Researcher: A tyrosine lies among greasy side chains and glutamates on a helical face of Vibrio chorismate mutase. That enzyme is our target, and the binder is a nanobody.

Target sequence: MARQTHHLDNVIARLLRDRGLIKHEIESYLKREVYHLQPNEIAKVKKYAMHFGLDAQGKLIEEILEIRRESLIHKLTHSAIETKPLSVA

Starting nanobody: QVQLQESGGGLVQAGGSLRLSCAASGSSFSNDIVGWYRQAPGKQRELVAVITRRSTNYADSVKGRFTISRDNAKNTVYLQMDSLRPEDTAVYYCNAMDYTNPPSEYWGQGTQVTVSS

Backbone model:
Amino acid sequence: MARQTHHLDNVIARLLRDRGLIKHEIESYLKREVYHLQPNEIAKVKKYAMHFGLDAQGKLIEEILEIRRESLIHKLTHSAIETKPLSVA
Amino acid sequence: QVQLQESGGGLVQAGGSLRLSCAASGSSFSNDIVGWYRQAPGKQRELVAVITRRSTNYADSVKGRFTISRDNAKNTVYLQMDSLRPEDTAVYYCNAMDYTNPPSEYWGQGTQVTVSS
Repeated sequence: MARQTHHLDNVIARLLRDRGLIKHEIESYLKREVYHLQPNEIAKVKKYAMHFGLDAQGKLIEEILEIRRESLIHKLTHSAIETKPLSVA
Repeated sequence: QVQLQESGGGLVQAGGSLRLSCAASGSSFSNDIVGWYRQAPGKQRELVAVITRRSTNYADSVKGRFTISRDNAKNTVYLQMDSLRPEDTAVYYCNAMDYTNPPSEYWGQGTQVTVSS
């Protein structure tokens, strides 16, 4: 079974590469910032599965990841634009 | 902070309809996971319906009778309740969780729905 790469992961990876990160750093960043669910998210996803089943749980998890990807892309794009060193004048 | 305000509860005859509203203030919850829960006296709170960015889901006991929807322009989520039964009598709560890391979770105060036979 082939692992699928989400296209927004590739966008994030490109933005991180432009900031100087190397492959294993990018993989660690994605694991931490996209794929890791916090305890209260885990509790909500488990409660969702109890009520609506594992197929609905999987869809909810994918939506969480997609929103996180979009938020990260926004931050990486705007942080690069909005961050300037102060000039010595 | 987000504050959730429920409205639309009341007394209705069996077979009737009500529309509950959950309006958010303080910030948008247009991408949040929003759920309606209910709790009848002496019973555990149960999840009734959920709307996410891309999907809706319903408890089996309300499927086909209740419809959850969202109006992003009004920052409001609705629960349309049709063909109401006495067993739908409960306090109905709105719950929202955002997708931030860590996420924030919010509850409304509840609105009473009473269905008379």

Modeller: Every structure and outcome here is a computer prediction, with nothing measured in a lab. Numbering runs sequentially along each chain, not by an antibody scheme. Initially, binder CDR2 covers target Y48, F52 and the acidic E63, E66 and E70, while CDR3 meets target E41, K44 and I64. Each trial mutates the reference, meaning the best binder so far.

Researcher: Would R53->W + N95->A + T100->S make the binder better?

Modeller: Probably not; it looks worse, and no reliable pose emerges. The mutations remove R53's salt bridge to target E70 and N95's hydrogen bond to target K44, either of which might matter.

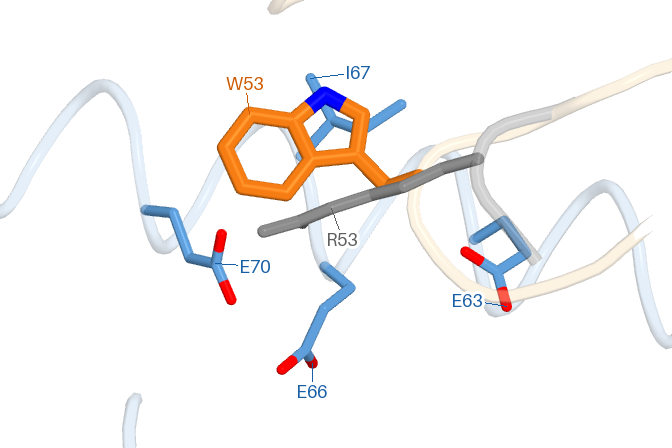
R53->W near target E63 and E70, with the old side chain gray, the new one orange and target residues blue. Here and below, any dashes link polar atoms that lie close in one sampled model; a bond that most other predictions lack is treated as absent in the text.

Researcher: Where does Y99->W land relative to the reference?

Modeller: Far above it in the prediction, so it becomes the reference. In CDR3, tyrosine rests against target I64 and I67; tryptophan keeps both and adds E41, K44 and V45. The larger ring probably fills this surface better. Neighbouring binder residues T100 and N101 also gain contacts.

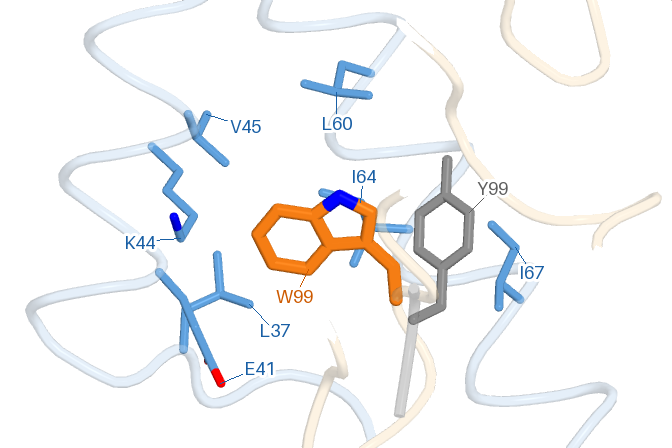
Y99->W among target E41, K44, V45, I64 and I67.

Researcher: Is N57->F going to bind the target worse?

Modeller: Yes, it is predicted to. This CDR2 position keeps target F52 and gains A56, K59 and L60, but loses its hydrogen bond to Y48. Extra packing apparently fails to compensate.

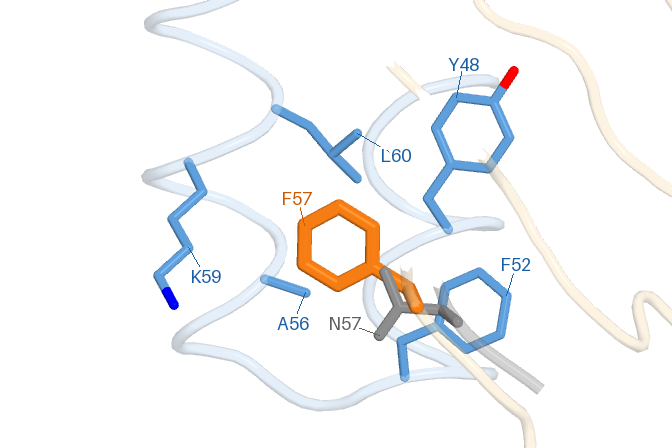
N57->F near target Y48, F52 and L60.

Researcher: Would V50->D + T52->V + N101->S help?

Modeller: Probably not; it looks far worse, with no dependable placement. Aspartate puts charge where V50 meets target Y48 and F52, valine cannot make T52's hydrogen bond to target E63, and serine shortens the side chain reaching target E33 and R68. Their effects cannot be separated.

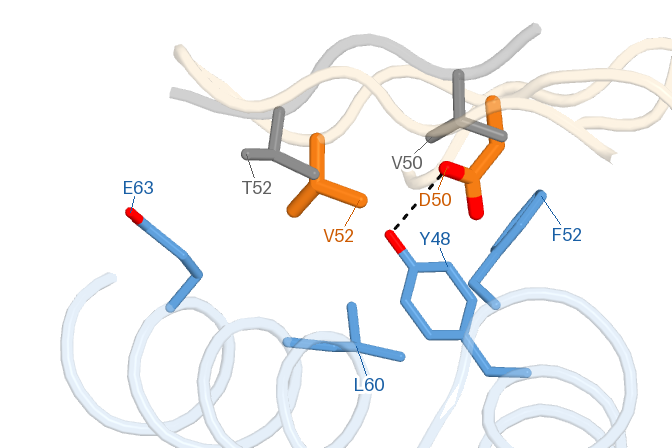
V50->D + T52->V near target Y48, F52 and E63.

Researcher: Where does V50->I + T100->P land?

Modeller: Far below the reference, as modelled. Isoleucine retains target Y48 and F52, but proline loses target S71, and binder N101 lets go of target E33 and R68. Proline may distort CDR3, though isoleucine could also contribute.

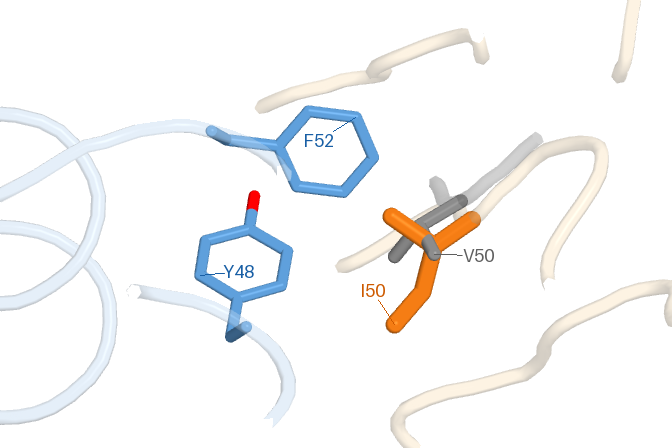
V50->I beside target Y48 and F52.

Researcher: Is F29->I + M97->V going to bind worse?

Modeller: No, it is predicted to bind better, and both mutations carry forward. Position 29 in CDR1 makes no lasting contact either way, and V97 in CDR3 only grazes target K44, where methionine packed. Binder I33, L47 and W99 now reach target Y48, although I33 and R53 lose other contacts. The smaller valine may make room, but neither mutation is tried alone.

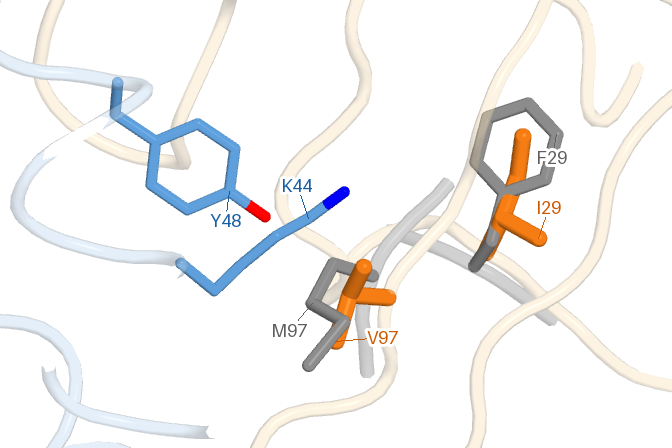
F29->I + M97->V with target K44 and Y48.

Researcher: Would Y58->G + T100->V improve on that?

Modeller: Probably not; it looks worse. Valine keeps threonine's contact with target S71, and Y58 only skims target H51 and F52, so direct contacts explain little. Glycine may loosen CDR2; elsewhere, binder I33 and W99 lose target Y48.

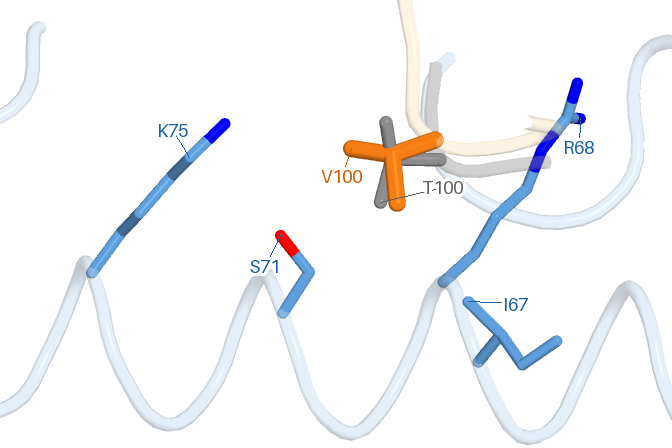
T100->V near target R68 and S71.

Researcher: Where does P103->D fall against the reference?

Modeller: Far below it, by prediction. The CDR3 proline leans on target E41, whereas aspartate merely brushes N40. Repulsion from that glutamate is a plausible cause.

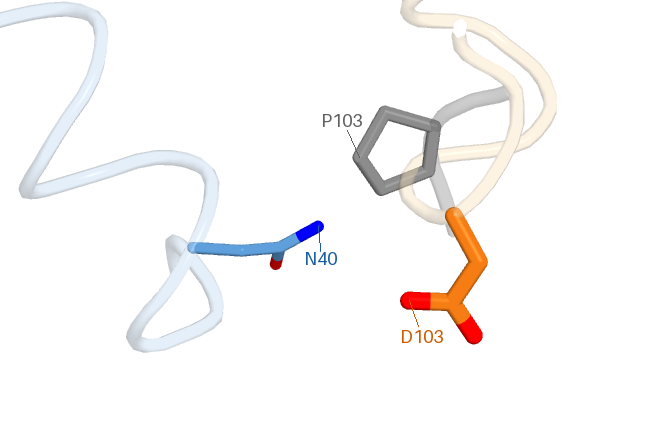
P103->D near target N40, with the old binder laid onto the new pose.

Researcher: Is T52->V + W99->Y going to bind worse?

Modeller: Yes, far worse in the prediction, with the pose uncertain. It gives up both the hydroxyl that bonds to target E63 and the broad ring spanning target E41, K44, V45, Y48 and I64.

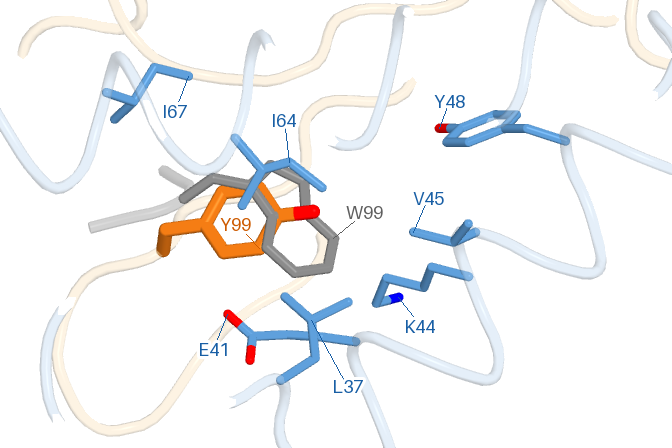
W99->Y among target E41, K44, Y48 and I64.

Researcher: Would R54->S + N57->Y + W99->Y make it better?

Modeller: Probably not; it looks far worse. S54 hydrogen-bonds to target E63, where arginine packed, but binder T52 loses its own bond there. Y57 adds target A56 and K59, while Y99 loses target K44, V45 and Y48. The smaller ring is a likely contributor, given the earlier single mutation at 99.

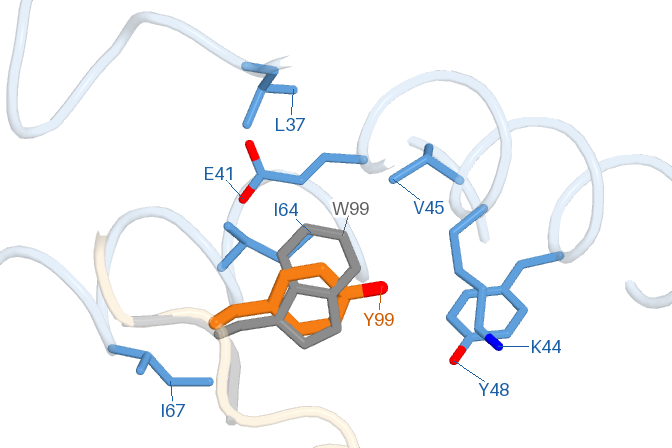
W99->Y with target K44, V45, Y48 and I64.

Researcher: Where does W99->L land?

Modeller: Far below the reference, as computed. Of tryptophan's contacts, leucine keeps only target I64, and the binder shifts. Being hydrophobic seems insufficient without the ring's breadth.

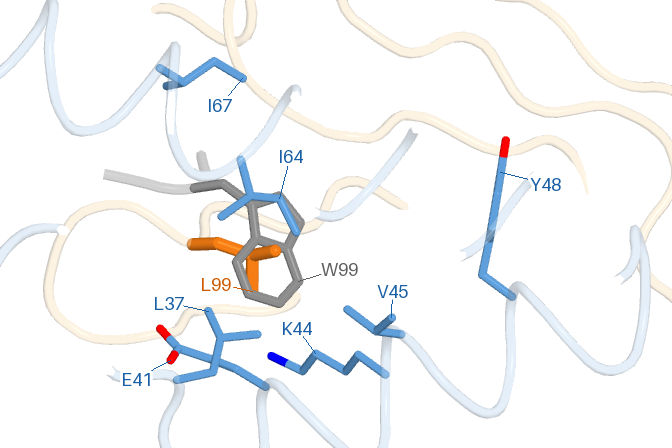
W99->L among target E41, V45, Y48 and I64.

Researcher: Is T52->V + R54->G + N101->D going to bind worse?

Modeller: Yes, far worse binding is expected, and no clear pose forms. T52 and R54 both touch target E63 in the reference, while N101 bonds to the backbone of target R32 and E33. Stripping those CDR2 contacts and adding negative charge near an acidic surface could both hurt.

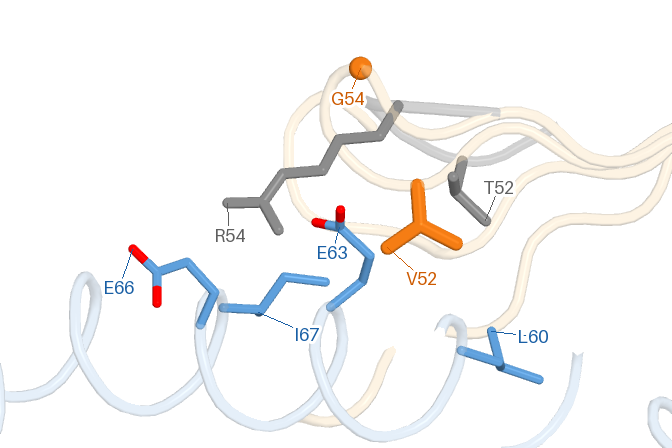
T52->V + R54->G near target E63 and E66.

Researcher: Would V50->P + N95->L be an improvement?

Modeller: Probably not; it looks far worse. P50 still meets target F52, and position 95 trades faint contacts with target K44 and Y48 for one with F52. The binder moves, and its W99 loses target E41. Proline may disturb the strand supporting CDR2.

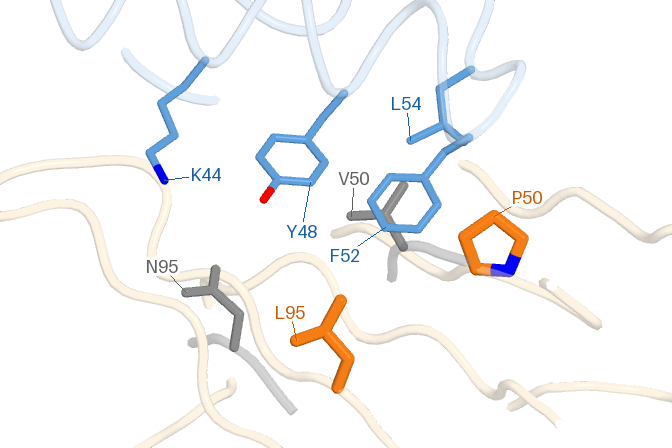
V50->P + N95->L near target K44, Y48 and F52.

Researcher: Where does I33->M + N101->G + P103->S land?

Modeller: Above the reference in the prediction, and it takes over that role. M33 in CDR1 keeps target Y48 and adds L60. S103 preserves proline's packing on target E41 and adds side-chain and backbone hydrogen bonds to it. G101 surrenders asparagine's bonds to target R32 and E33. The gains apparently outweigh that loss, but the credit belongs to the set.

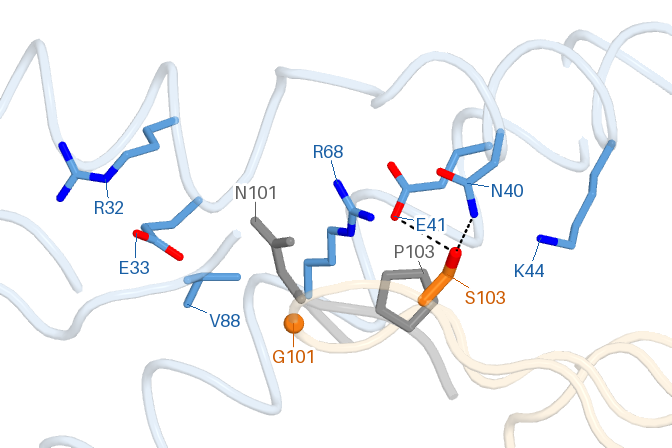
N101->G + P103->S near target R32, E33, E41 and R68.

Researcher: Is V50->W going to bind worse?

Modeller: Yes, far worse, as modelled. Tryptophan keeps target F52 but exchanges Y48 for L60. The pose changes, and binder R53 loses its salt bridge to target E66. The ring is probably too bulky here.

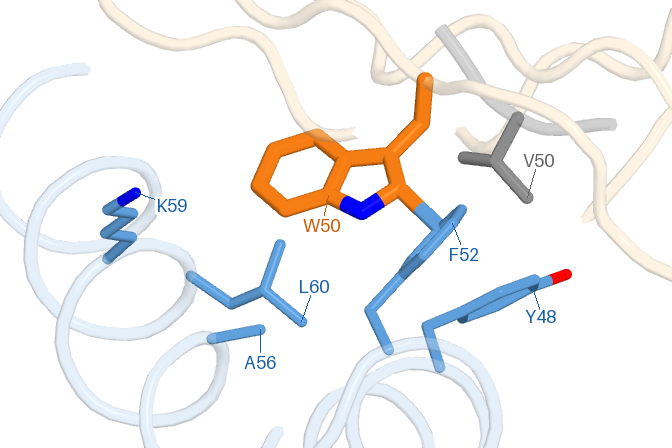
V50->W near target Y48, F52 and L60.

Researcher: Would N31->S + R53->Y + E105->M help?

Modeller: Probably not; it looks far worse and finds no convincing pose. Tyrosine cannot replace R53's salt bridges to target E66 and E70. N31's contact with target I67 and E105's charge beside target K44 may also be missed.

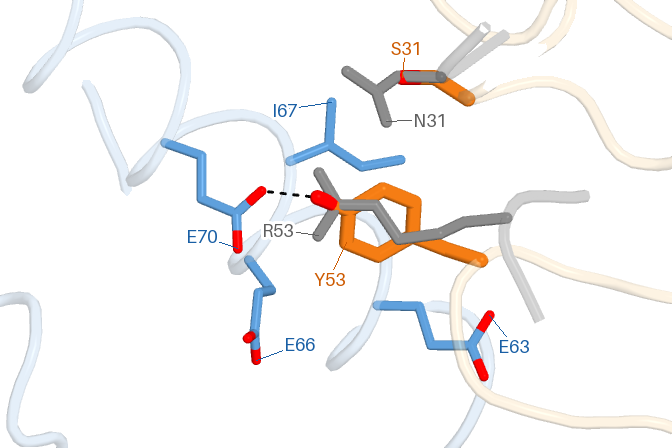
N31->S + R53->Y near target E66, I67 and E70.

Researcher: Where does N31->P + S103->N + E105->L land?

Modeller: Far below the reference by prediction, with no trustworthy pose to inspect. The original residues touch target I67, E41 and K44 respectively, and any of the three changes could be responsible.

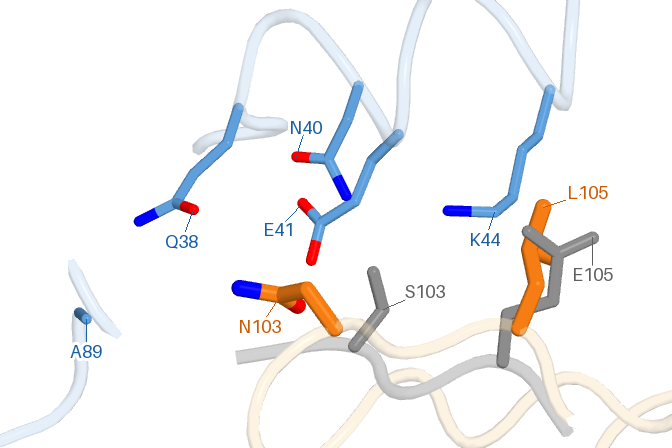
S103->N + E105->L near target E41 and K44, with the variant laid onto the earlier design's pose.

Researcher: Which design comes out best overall?

Modeller: The one carrying F29->I + I33->M + M97->V + Y99->W + N101->G + P103->S. It is predicted to bind far better than the start, with a confidently modelled interface.

Its sequence: QVQLQESGGGLVQAGGSLRLSCAASGSSISNDMVGWYRQAPGKQRELVAVITRRSTNYADSVKGRFTISRDNAKNTVYLQMDSLRPEDTAVYYCNAVDWTGPSSEYWGQGTQVTVSS

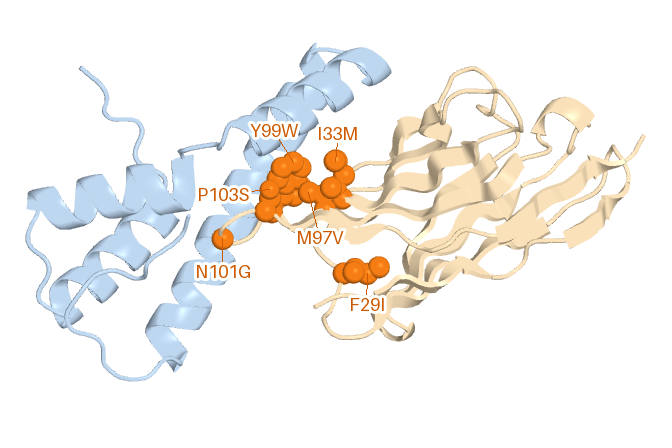
The final complex, with the target pale blue, the binder pale orange and side chains differing from the start as orange spheres.

Researcher: What does this target want from a binder?

Modeller: The predictions most clearly favor tryptophan at binder position 99, which ends up against target E41, K44, L60 and I64. Around target Y48 and F52, they favor compact, hydrophobic V50 and hydrogen-bonding N57.

With less certainty, because the evidence comes from combined mutations, they favor T52's hydroxyl for target E63, R53's positive charge for target E66 and E70, and small, polar S103 for target E41. The same caution covers hydrophobic M33 against target Y48 and L60, and small V97 and acidic E105 beside target K44.

On the binder, they argue against smaller side chains at 99, tryptophan at 50, phenylalanine at 57 and aspartate at 103. Every variant introducing a proline also fares far worse, though always alongside other mutations.